Client: What is the target, and where is its site?

Consultant: It is a biotin-lipoyl-like domain-containing membrane fusion protein from Bacillaceae, possibly just one domain of it. The site is mostly loops, with a few strand residues. Structures and outcomes here all come from computation, not measurement.

Client: The target sequence is MYFDVVLSPFYGEIERVSIKGESRIYEWEPLFTIKTADGMVKTIQTGISGEIQSLEVQEGDQVIPGMVLAYVKEDLFATGTE

The starting antibody Fv, numbered sequentially along each chain, is VH: QVQLQQSDAELVKPGASVKISCKASGYDLTRIAIHWVKQKPEQGLEWIGYILLVLGTIKYNEKFKGKATLTADKSSSTAYMQLNSLTSEDSAVYFCKMGSRFYWGQGTTLTVSS VL: DIVMTQSQKFMSTSLGNRVSVTCKASQNIYSRVAWFQQKPGQSPKTLIYSASNRFSGVPDRFTGSGSGTDFTLTINNVQSEDLAEYFCQQSYSPTLTFGGGTKLEIK

Modelled complex:
């Protein structure tokens, strides 16, 4: 089974989680905010649409670049053709 | 089967406008971004923008702001791109794409002839 | 904007050979790369997404690899129908950008 991922590009702390497990996301929808060490709040978005398979973080968690925040079953991946 | 069917080739004069259509079938147009891409020989591929109806969002490449206007109609399952104030630099093949990475329309050739 | 560079504009090979098309991003884009095949007079078709996943219906002789900034599309056992231009594309940012393309010729 193939999933895509939502990654953090930043060091910081998860400030807000705007999505729920087993919910749908759309391309470039705001998904998380991360508070970086310099006090900036960064919005996490992705070019993936689909259904959240698992949400890997919660508010207050520390994150680093490349860390998986969520797994997504992508909408246009053709199931059953493999 | 997901398909994107674009409108026919256009031959137009400089200064005119054109509206290119992209009819989606096999997937709900409102639930995925419809992207537009320009292809010229020797200049490669350029992203123009996207429209995503479910969130009411439209994003443009800064280079194409004022040149392109993106709309979509849920009832006809069709996305549109209008190109204004046409010049010979706008002569190209234009593609719609369903999503950022997956399905491409067949392309619409635009020729702007003075 | 994220620049995607395909340093080889043309490649020539023989049937049955293995070829590799490379693509370099101007910054870390993790695995946010797709590869497209465009045959003369046709629209692009997706081969690979997320750097290494084959799209539906793509033969397993097409493989993608790489992460970060350096990405490779490998075609094993090249067939005559593989005569095409191959593009990489990043989707790490909402402003999509494409490589300049690599034309594969078959002797």
């Amino acid at each position: 089974m193939y999933f895509d991922v939502v990654l953090s590009p930043f060091y910081g702390e998860i400030e807000r989680v705007s999505i729920k497990g087993e919910s749908r996301i759309y391309e470039w929808e705001p998904l998380f905010t991360i508070k970086t060490a310099d006090g900036m709040v960064k919005t996490i978005q992705t070019g993936i649409s689909g259904e959240i398979q698992s949400l890997e973080v919660q508010e207050g968690d520390q994150v680093i670049p490349g860390m998986v925040l969520a797994y997504v079953k992508e909408d246009l991946f053709a199931t059953g053709t493999e | 089967q997901v398909q994107l069917q674009q409108s026919d080739a256009e031959l137009v004069k400089p200064g005119a406008s054109v509206k290119i259509s992209c009819k989606a079938s096999g997937y709900d147009l409102t639930r995925i971004a419809i992207h537009w891409v320009k292809q010229k020989p020797e200049q490669g591929l350029e992203w123009i923008g996207y429209i995503l109806l479910v969130l009411g969002t439209i994003k443009y490449n800064e280079k194409f702001k004022g040149k392109a206007t993106l709309t979509a109609d849920k009832s006809s399952s069709t996305a549109y791109m209008q190109l204004n104030s046409l010049t010979s630099e706008d002569s190209a093949v234009y593609f719609c794409k369903m999503g950022s990475r997956f399905y491409w329309g067949q392309g619409t050739t635009l020729t702007v002839s003075s | 904007d994220i620049v995607m560079t395909q340093s080889q504009k043309f490649m020539s090979t023989s049937l049955g050979n293995r070829v590799s098309v490379t693509c370099k991003a101007s910054q870390n884009i993790y695995s946010r790369v797709a590869w497209f095949q465009q045959k003369p007079g046709q629209s692009p078709k997706t081969l690979i997404y997320s750097a290494s996943n084959r799209f539906s219906g793509v033969p397993d002789r097409f493989t993608g690899s790489g992460s970060g900034t350096d990405f490779t599309l490998t075609i094993n056992n090249v067939q005559s129908e593989d005569l095409a231009e191959y593009f990489c594309q990043q989707s790490y940012s909402p402003t999509l950008t494409f490589g300049g393309g690599t034309k594969l010729e078959i002797k």

Round one makes heavy R101L with light Y30G and P94E. What happens?

Consultant: Heavy R101 forms salt bridges with target D4 and E74, light Y30 rests on target L7 and G66, and light P94 on target W28. The variant ranks worse, so the starting design remains the parent, meaning the best so far. No reliable pose emerges. Losing a charge and a ring could each hurt, but the changes cannot be separated.

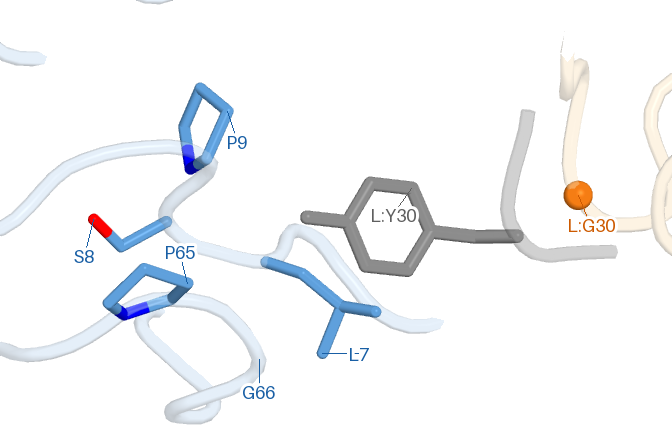
Light Y30G near target L7, P9 and G66, with the old side chain gray, the new orange and the target blue. Here and below, any dashes link polar atoms that lie close in one sampled model; the text follows the consensus of the predictions, so the two can differ.

Client: What about heavy I32T with light Y30F and Y92L?

Consultant: Heavy I32 lies against target L76, light Y30 against L7 and G66, and light Y92 grazes P9 and W28. The modelled interface improves, and this becomes the parent. Light F30 covers target L7, P9, P65 and G66, a nonpolar patch that plausibly suits a plain ring. Heavy T32 has no steady contact, and light L92 only brushes W28.

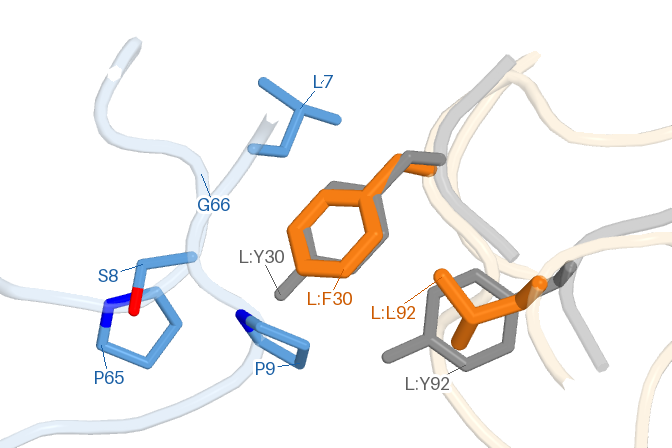
Light Y30F and Y92L beside target L7, P9, P65 and G66.

Client: And light F30Y alone?

Consultant: This returns a hydroxyl to the ring covering that patch. It is predicted to weaken binding. Tyrosine keeps target L7 and P9 but loses P65 and G66, suggesting that its polar tip fits poorly. Phenylalanine stays, and probably explains part of the previous gain.

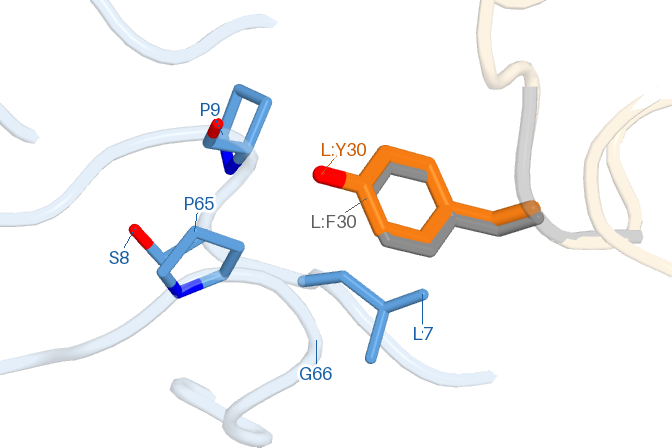
Light F30Y beside target L7, P9, P65 and G66.

Client: How do heavy R31M and G99H fare with light S91V?

Consultant: The old contacts are faint: heavy R31 with target Y26, heavy G99 with E27, and light S91 with W28 and G47. The calculation strongly disfavors the trio and finds no dependable pose. Histidine might crowd the space glycine leaves, though no single change is isolated.

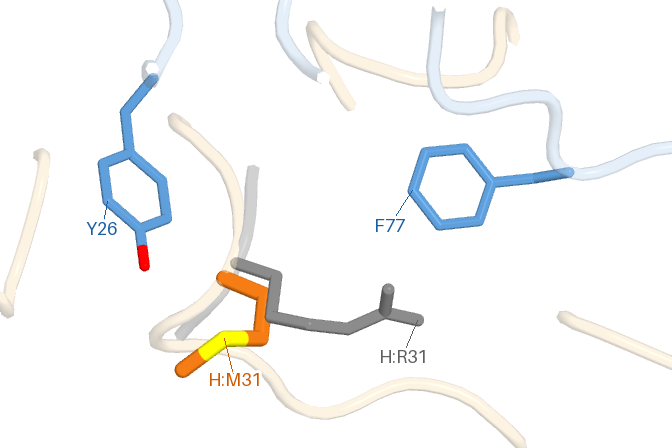
Heavy R31M, laid onto the parent's pose, near target Y26 and F77.

Client: What of heavy L52T with light F30A?

Consultant: Heavy L52 skims target Y26 and E27, while light F30 covers the L7 patch. This is expected to be a much weaker binder, and its placement is uncertain. Alanine's methyl is probably too small to replace the ring, although the heavy change may contribute.

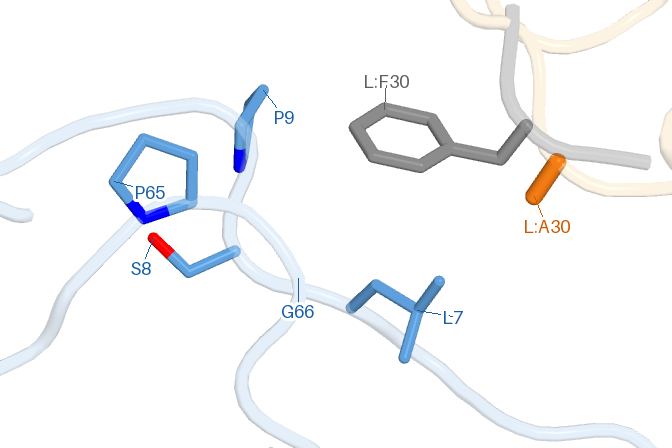
Light F30A near target L7, P9, P65 and G66.

Client: Suppose heavy R101H comes with light F30Q?

Consultant: In this parent, heavy R101 pairs with target E74, and light F30 sits on its patch. The modelled interface deteriorates sharply, leaving no credible pose. Histidine is shorter than arginine and mostly neutral, while glutamine brings an amide to a nonpolar surface. Either could be responsible.

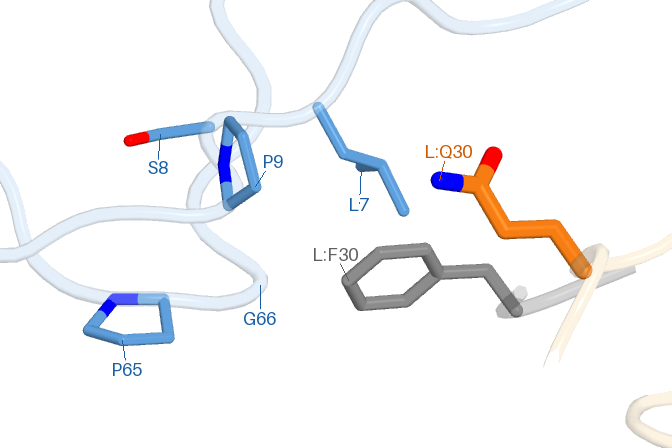
Light F30Q near target L7, P9, P65 and G66.

Client: And light F30S by itself?

Consultant: Only the ring on target L7, P9, P65 and G66 is replaced. The design ranks far worse and has no trustworthy pose. Small, polar serine presumably leaves the patch uncovered, and here one change accounts for the loss.

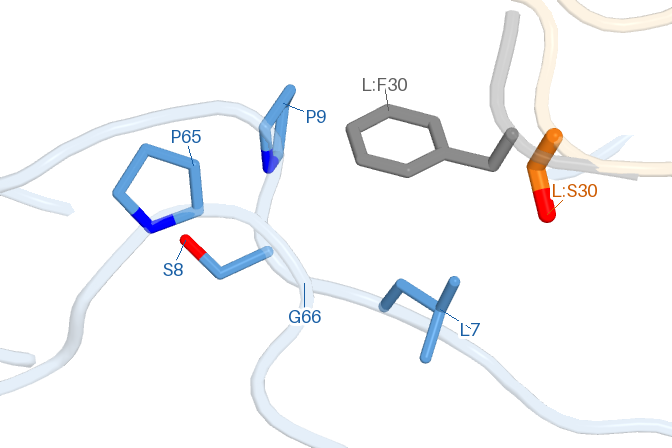
Light F30S near target L7, P9, P65 and G66.

Client: How about light F30R?

Consultant: A long, charged side chain replaces the same ring on the same patch. This is predicted to weaken binding greatly, again without a settled pose. Size alone seems insufficient, and even with target D4 nearby, a charge apparently cannot substitute for nonpolar packing.

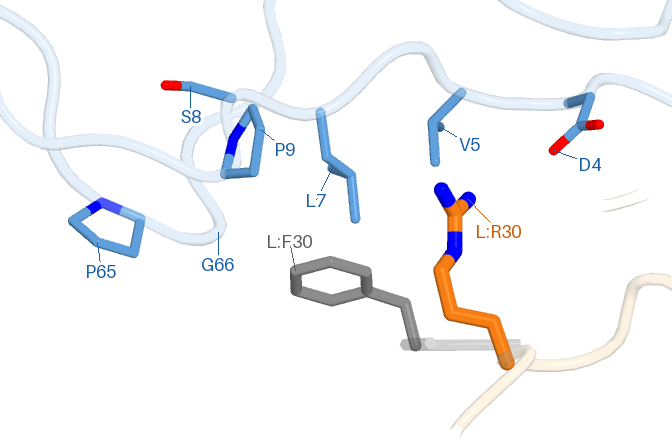
Light F30R near target D4, L7, P9 and P65.

Client: What follows from light Y49G, S91T and S93K?

Consultant: Light Y49, a framework residue, leans on target L76. Light S91 grazes W28 and G47, and light S93 grazes W28. The set is heavily disfavored by the calculation, with no reliable placement. Removing the tyrosine may cost both packing and loop support, but the blame cannot be assigned.

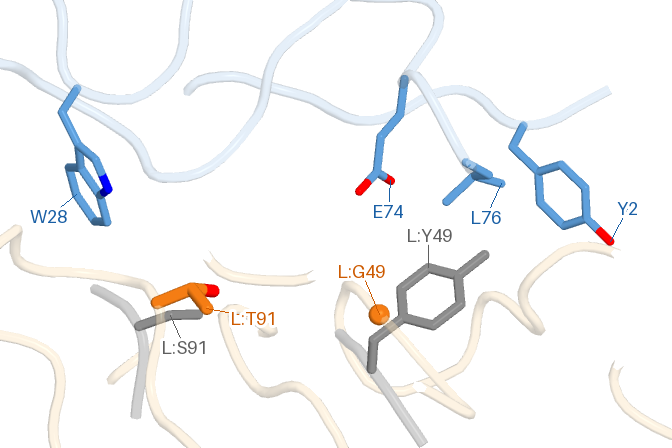
Light Y49G and S91T near target Y2, W28, E74 and L76.

Client: And heavy L52Q?

Consultant: The leucine is only just in contact with target Y26 and E27. The variant is expected to be a stronger binder and becomes the parent. Glutamine touches them just as lightly, but heavy R31 gains a backbone hydrogen bond to target S49 and a salt bridge with D75, and heavy H35 gains a hydrogen bond to W28. Light S50 loses its bond to target D4. The benefit may come from a small shift in the whole fit.

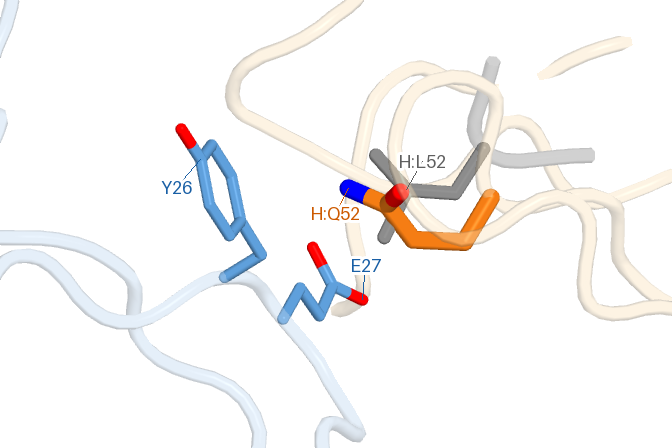
Heavy L52Q beside target Y26 and E27.

Client: What do light S93D and P94S do?

Consultant: Light S93 brushes target W28, and light P94 rests against it. The pair ranks better, and both changes carry forward. The new residues touch W28 much as before, so the contacts do not explain the gain.

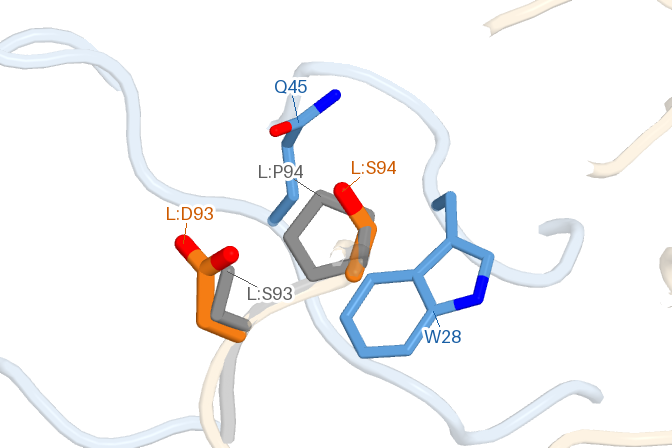
Light S93D and P94S near target W28 and Q45.

Client: In this parent, what about light F30G?

Consultant: The ring still spans target L7, P9, P65 and G66. The modelled interface deteriorates severely, and no clear pose remains. Glycine has no side chain to cover the patch and may also loosen the loop.

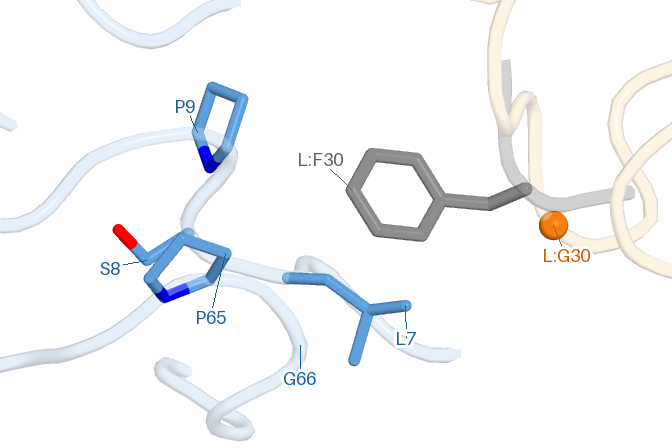
Light F30G near target L7, P9, P65 and G66.

Client: And heavy L53A?

Consultant: Heavy L53 makes no lasting contact with the target. The variant ranks about the same, so the parent stands. Alanine makes none either, which likely explains why trimming here matters little.

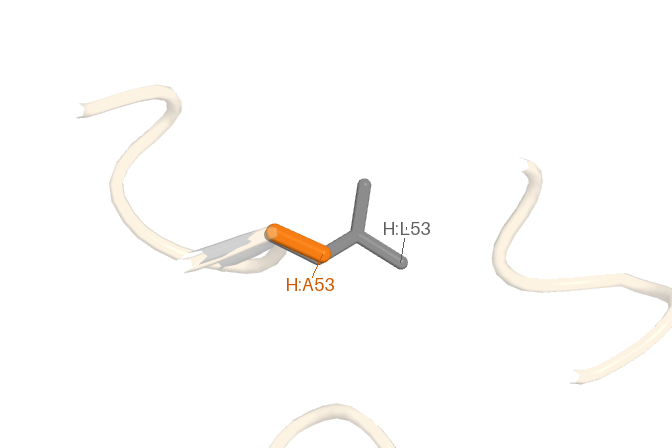
Heavy L53A, with no target residue close enough to draw.

Client: How does heavy Y27T fare?

Consultant: Heavy Y27 hydrogen-bonds to target D75 and lies against D75 and F77. Predicted binding is essentially unchanged, and the parent is kept. Threonine merely grazes F77, and heavy H35 loses its bond to target W28. Those lost contacts appear dispensable in this parent.

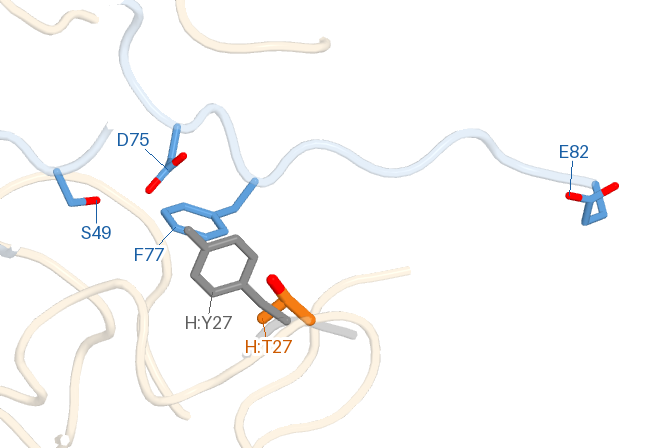
Heavy Y27T near target S49, D75 and F77.

Client: What about heavy R31L and A33M with light Y49W?

Consultant: Heavy R31 bonds to target S49 and D75, though it sits near the like-charged R24. Heavy A33 fits against target E27 with a backbone hydrogen bond, and light Y49 contacts target A78. The combination ranks far worse, with no convincing pose. The lost salt bridge or crowding by either larger residue could be the cause.

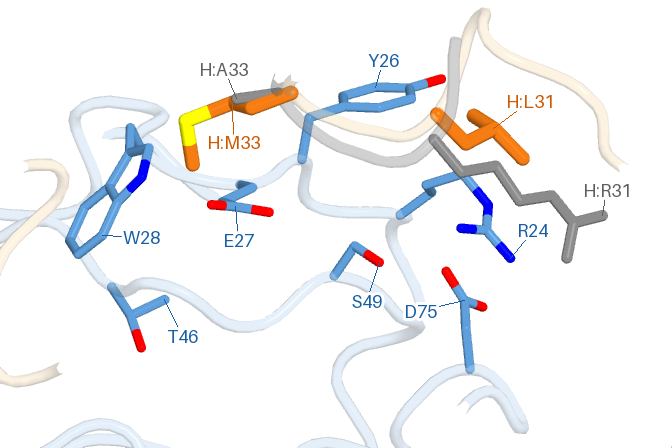
Heavy R31L and A33M, laid onto the parent's pose, near target R24, E27, S49 and D75.

Client: And heavy L29F, L53A and G56D together?

Consultant: None of the old residues touches the target steadily. The calculation favors this variant, making it the parent. The new residues make no steady contact either. Heavy R31 trades its bond to target S49 for a backbone-to-backbone bond with E27, heavy A33 stops packing against E27, and heavy R101 loses a salt bridge with D4. Since L53A alone is neutral, the other two may reshape the loops, but that is conjecture.

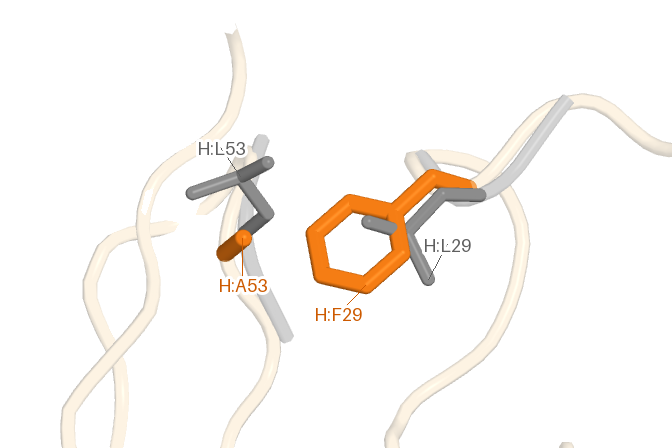
Heavy L29F and L53A, with no target residue near enough to show.

Client: What happens with heavy Y27R and light F30T?

Consultant: Heavy Y27 rests on target F77, and light F30 on the L7 patch. The pair is predicted to weaken binding markedly. Heavy R27 finds no steady partner, and light T30 only brushes target L7. Heavy D28 replaces heavy M98 against target F77, and heavy A33 packs against E27 again. Given the earlier single changes, losing the light ring is the likelier cause.

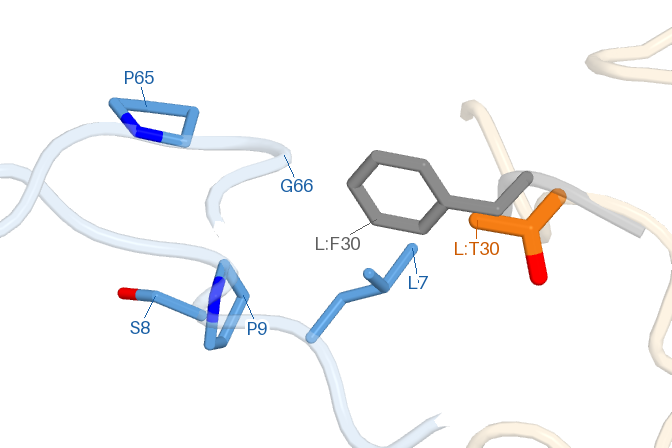
Light F30T near target L7, P9, P65 and G66.

Client: Which design comes out best overall?

Consultant: The one from round sixteen, carrying heavy L29F, I32T, L52Q, L53A and G56D with light Y30F, Y92L, S93D and P94S. It ranks far better than the start, though its predicted interface is only moderately confident.

Its sequence is VH: QVQLQQSDAELVKPGASVKISCKASGYDFTRTAIHWVKQKPEQGLEWIGYIQAVLDTIKYNEKFKGKATLTADKSSSTAYMQLNSLTSEDSAVYFCKMGSRFYWGQGTTLTVSS VL: DIVMTQSQKFMSTSLGNRVSVTCKASQNIFSRVAWFQQKPGQSPKTLIYSASNRFSGVPDRFTGSGSGTDFTLTINNVQSEDLAEYFCQQSLDSTLTFGGGTKLEIK

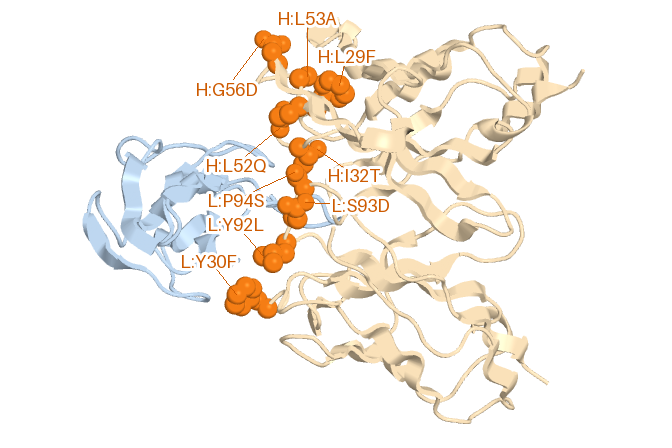
The whole final complex, with the target pale blue, the binder pale orange and side chains that differ from the start as orange spheres.

Client: So what does this target want from a binder?

Consultant: Most clearly, the predictions favor phenylalanine at light 30, covering target L7, P9, P65 and G66. They also favor glutamine at heavy 52, which in the final model hydrogen-bonds to the backbone of target E27, and aspartate and serine together at light 93 and 94.

Other support comes from the final contacts, without single changes to confirm it. Arginines at heavy 31, heavy 101 and light 32 pair with target D75, E74 and D4, respectively. Heavy H35 and Y50 and light S94 meet target W28, heavy V54 and L55 cover Y26, and heavy Y27, T32, M98 and F102 surround F77. The backbones of heavy R31, A33 and S100 bond to target E27.

Heavy 53 tolerates alanine, and heavy 27 threonine. The predictions advise against small, polar or charged residues at light 30, where even tyrosine ranks worse. Less certainly, they discourage replacing heavy R31, heavy R101 or light Y49, or enlarging heavy A33 or G99, since those changes appear only in combinations.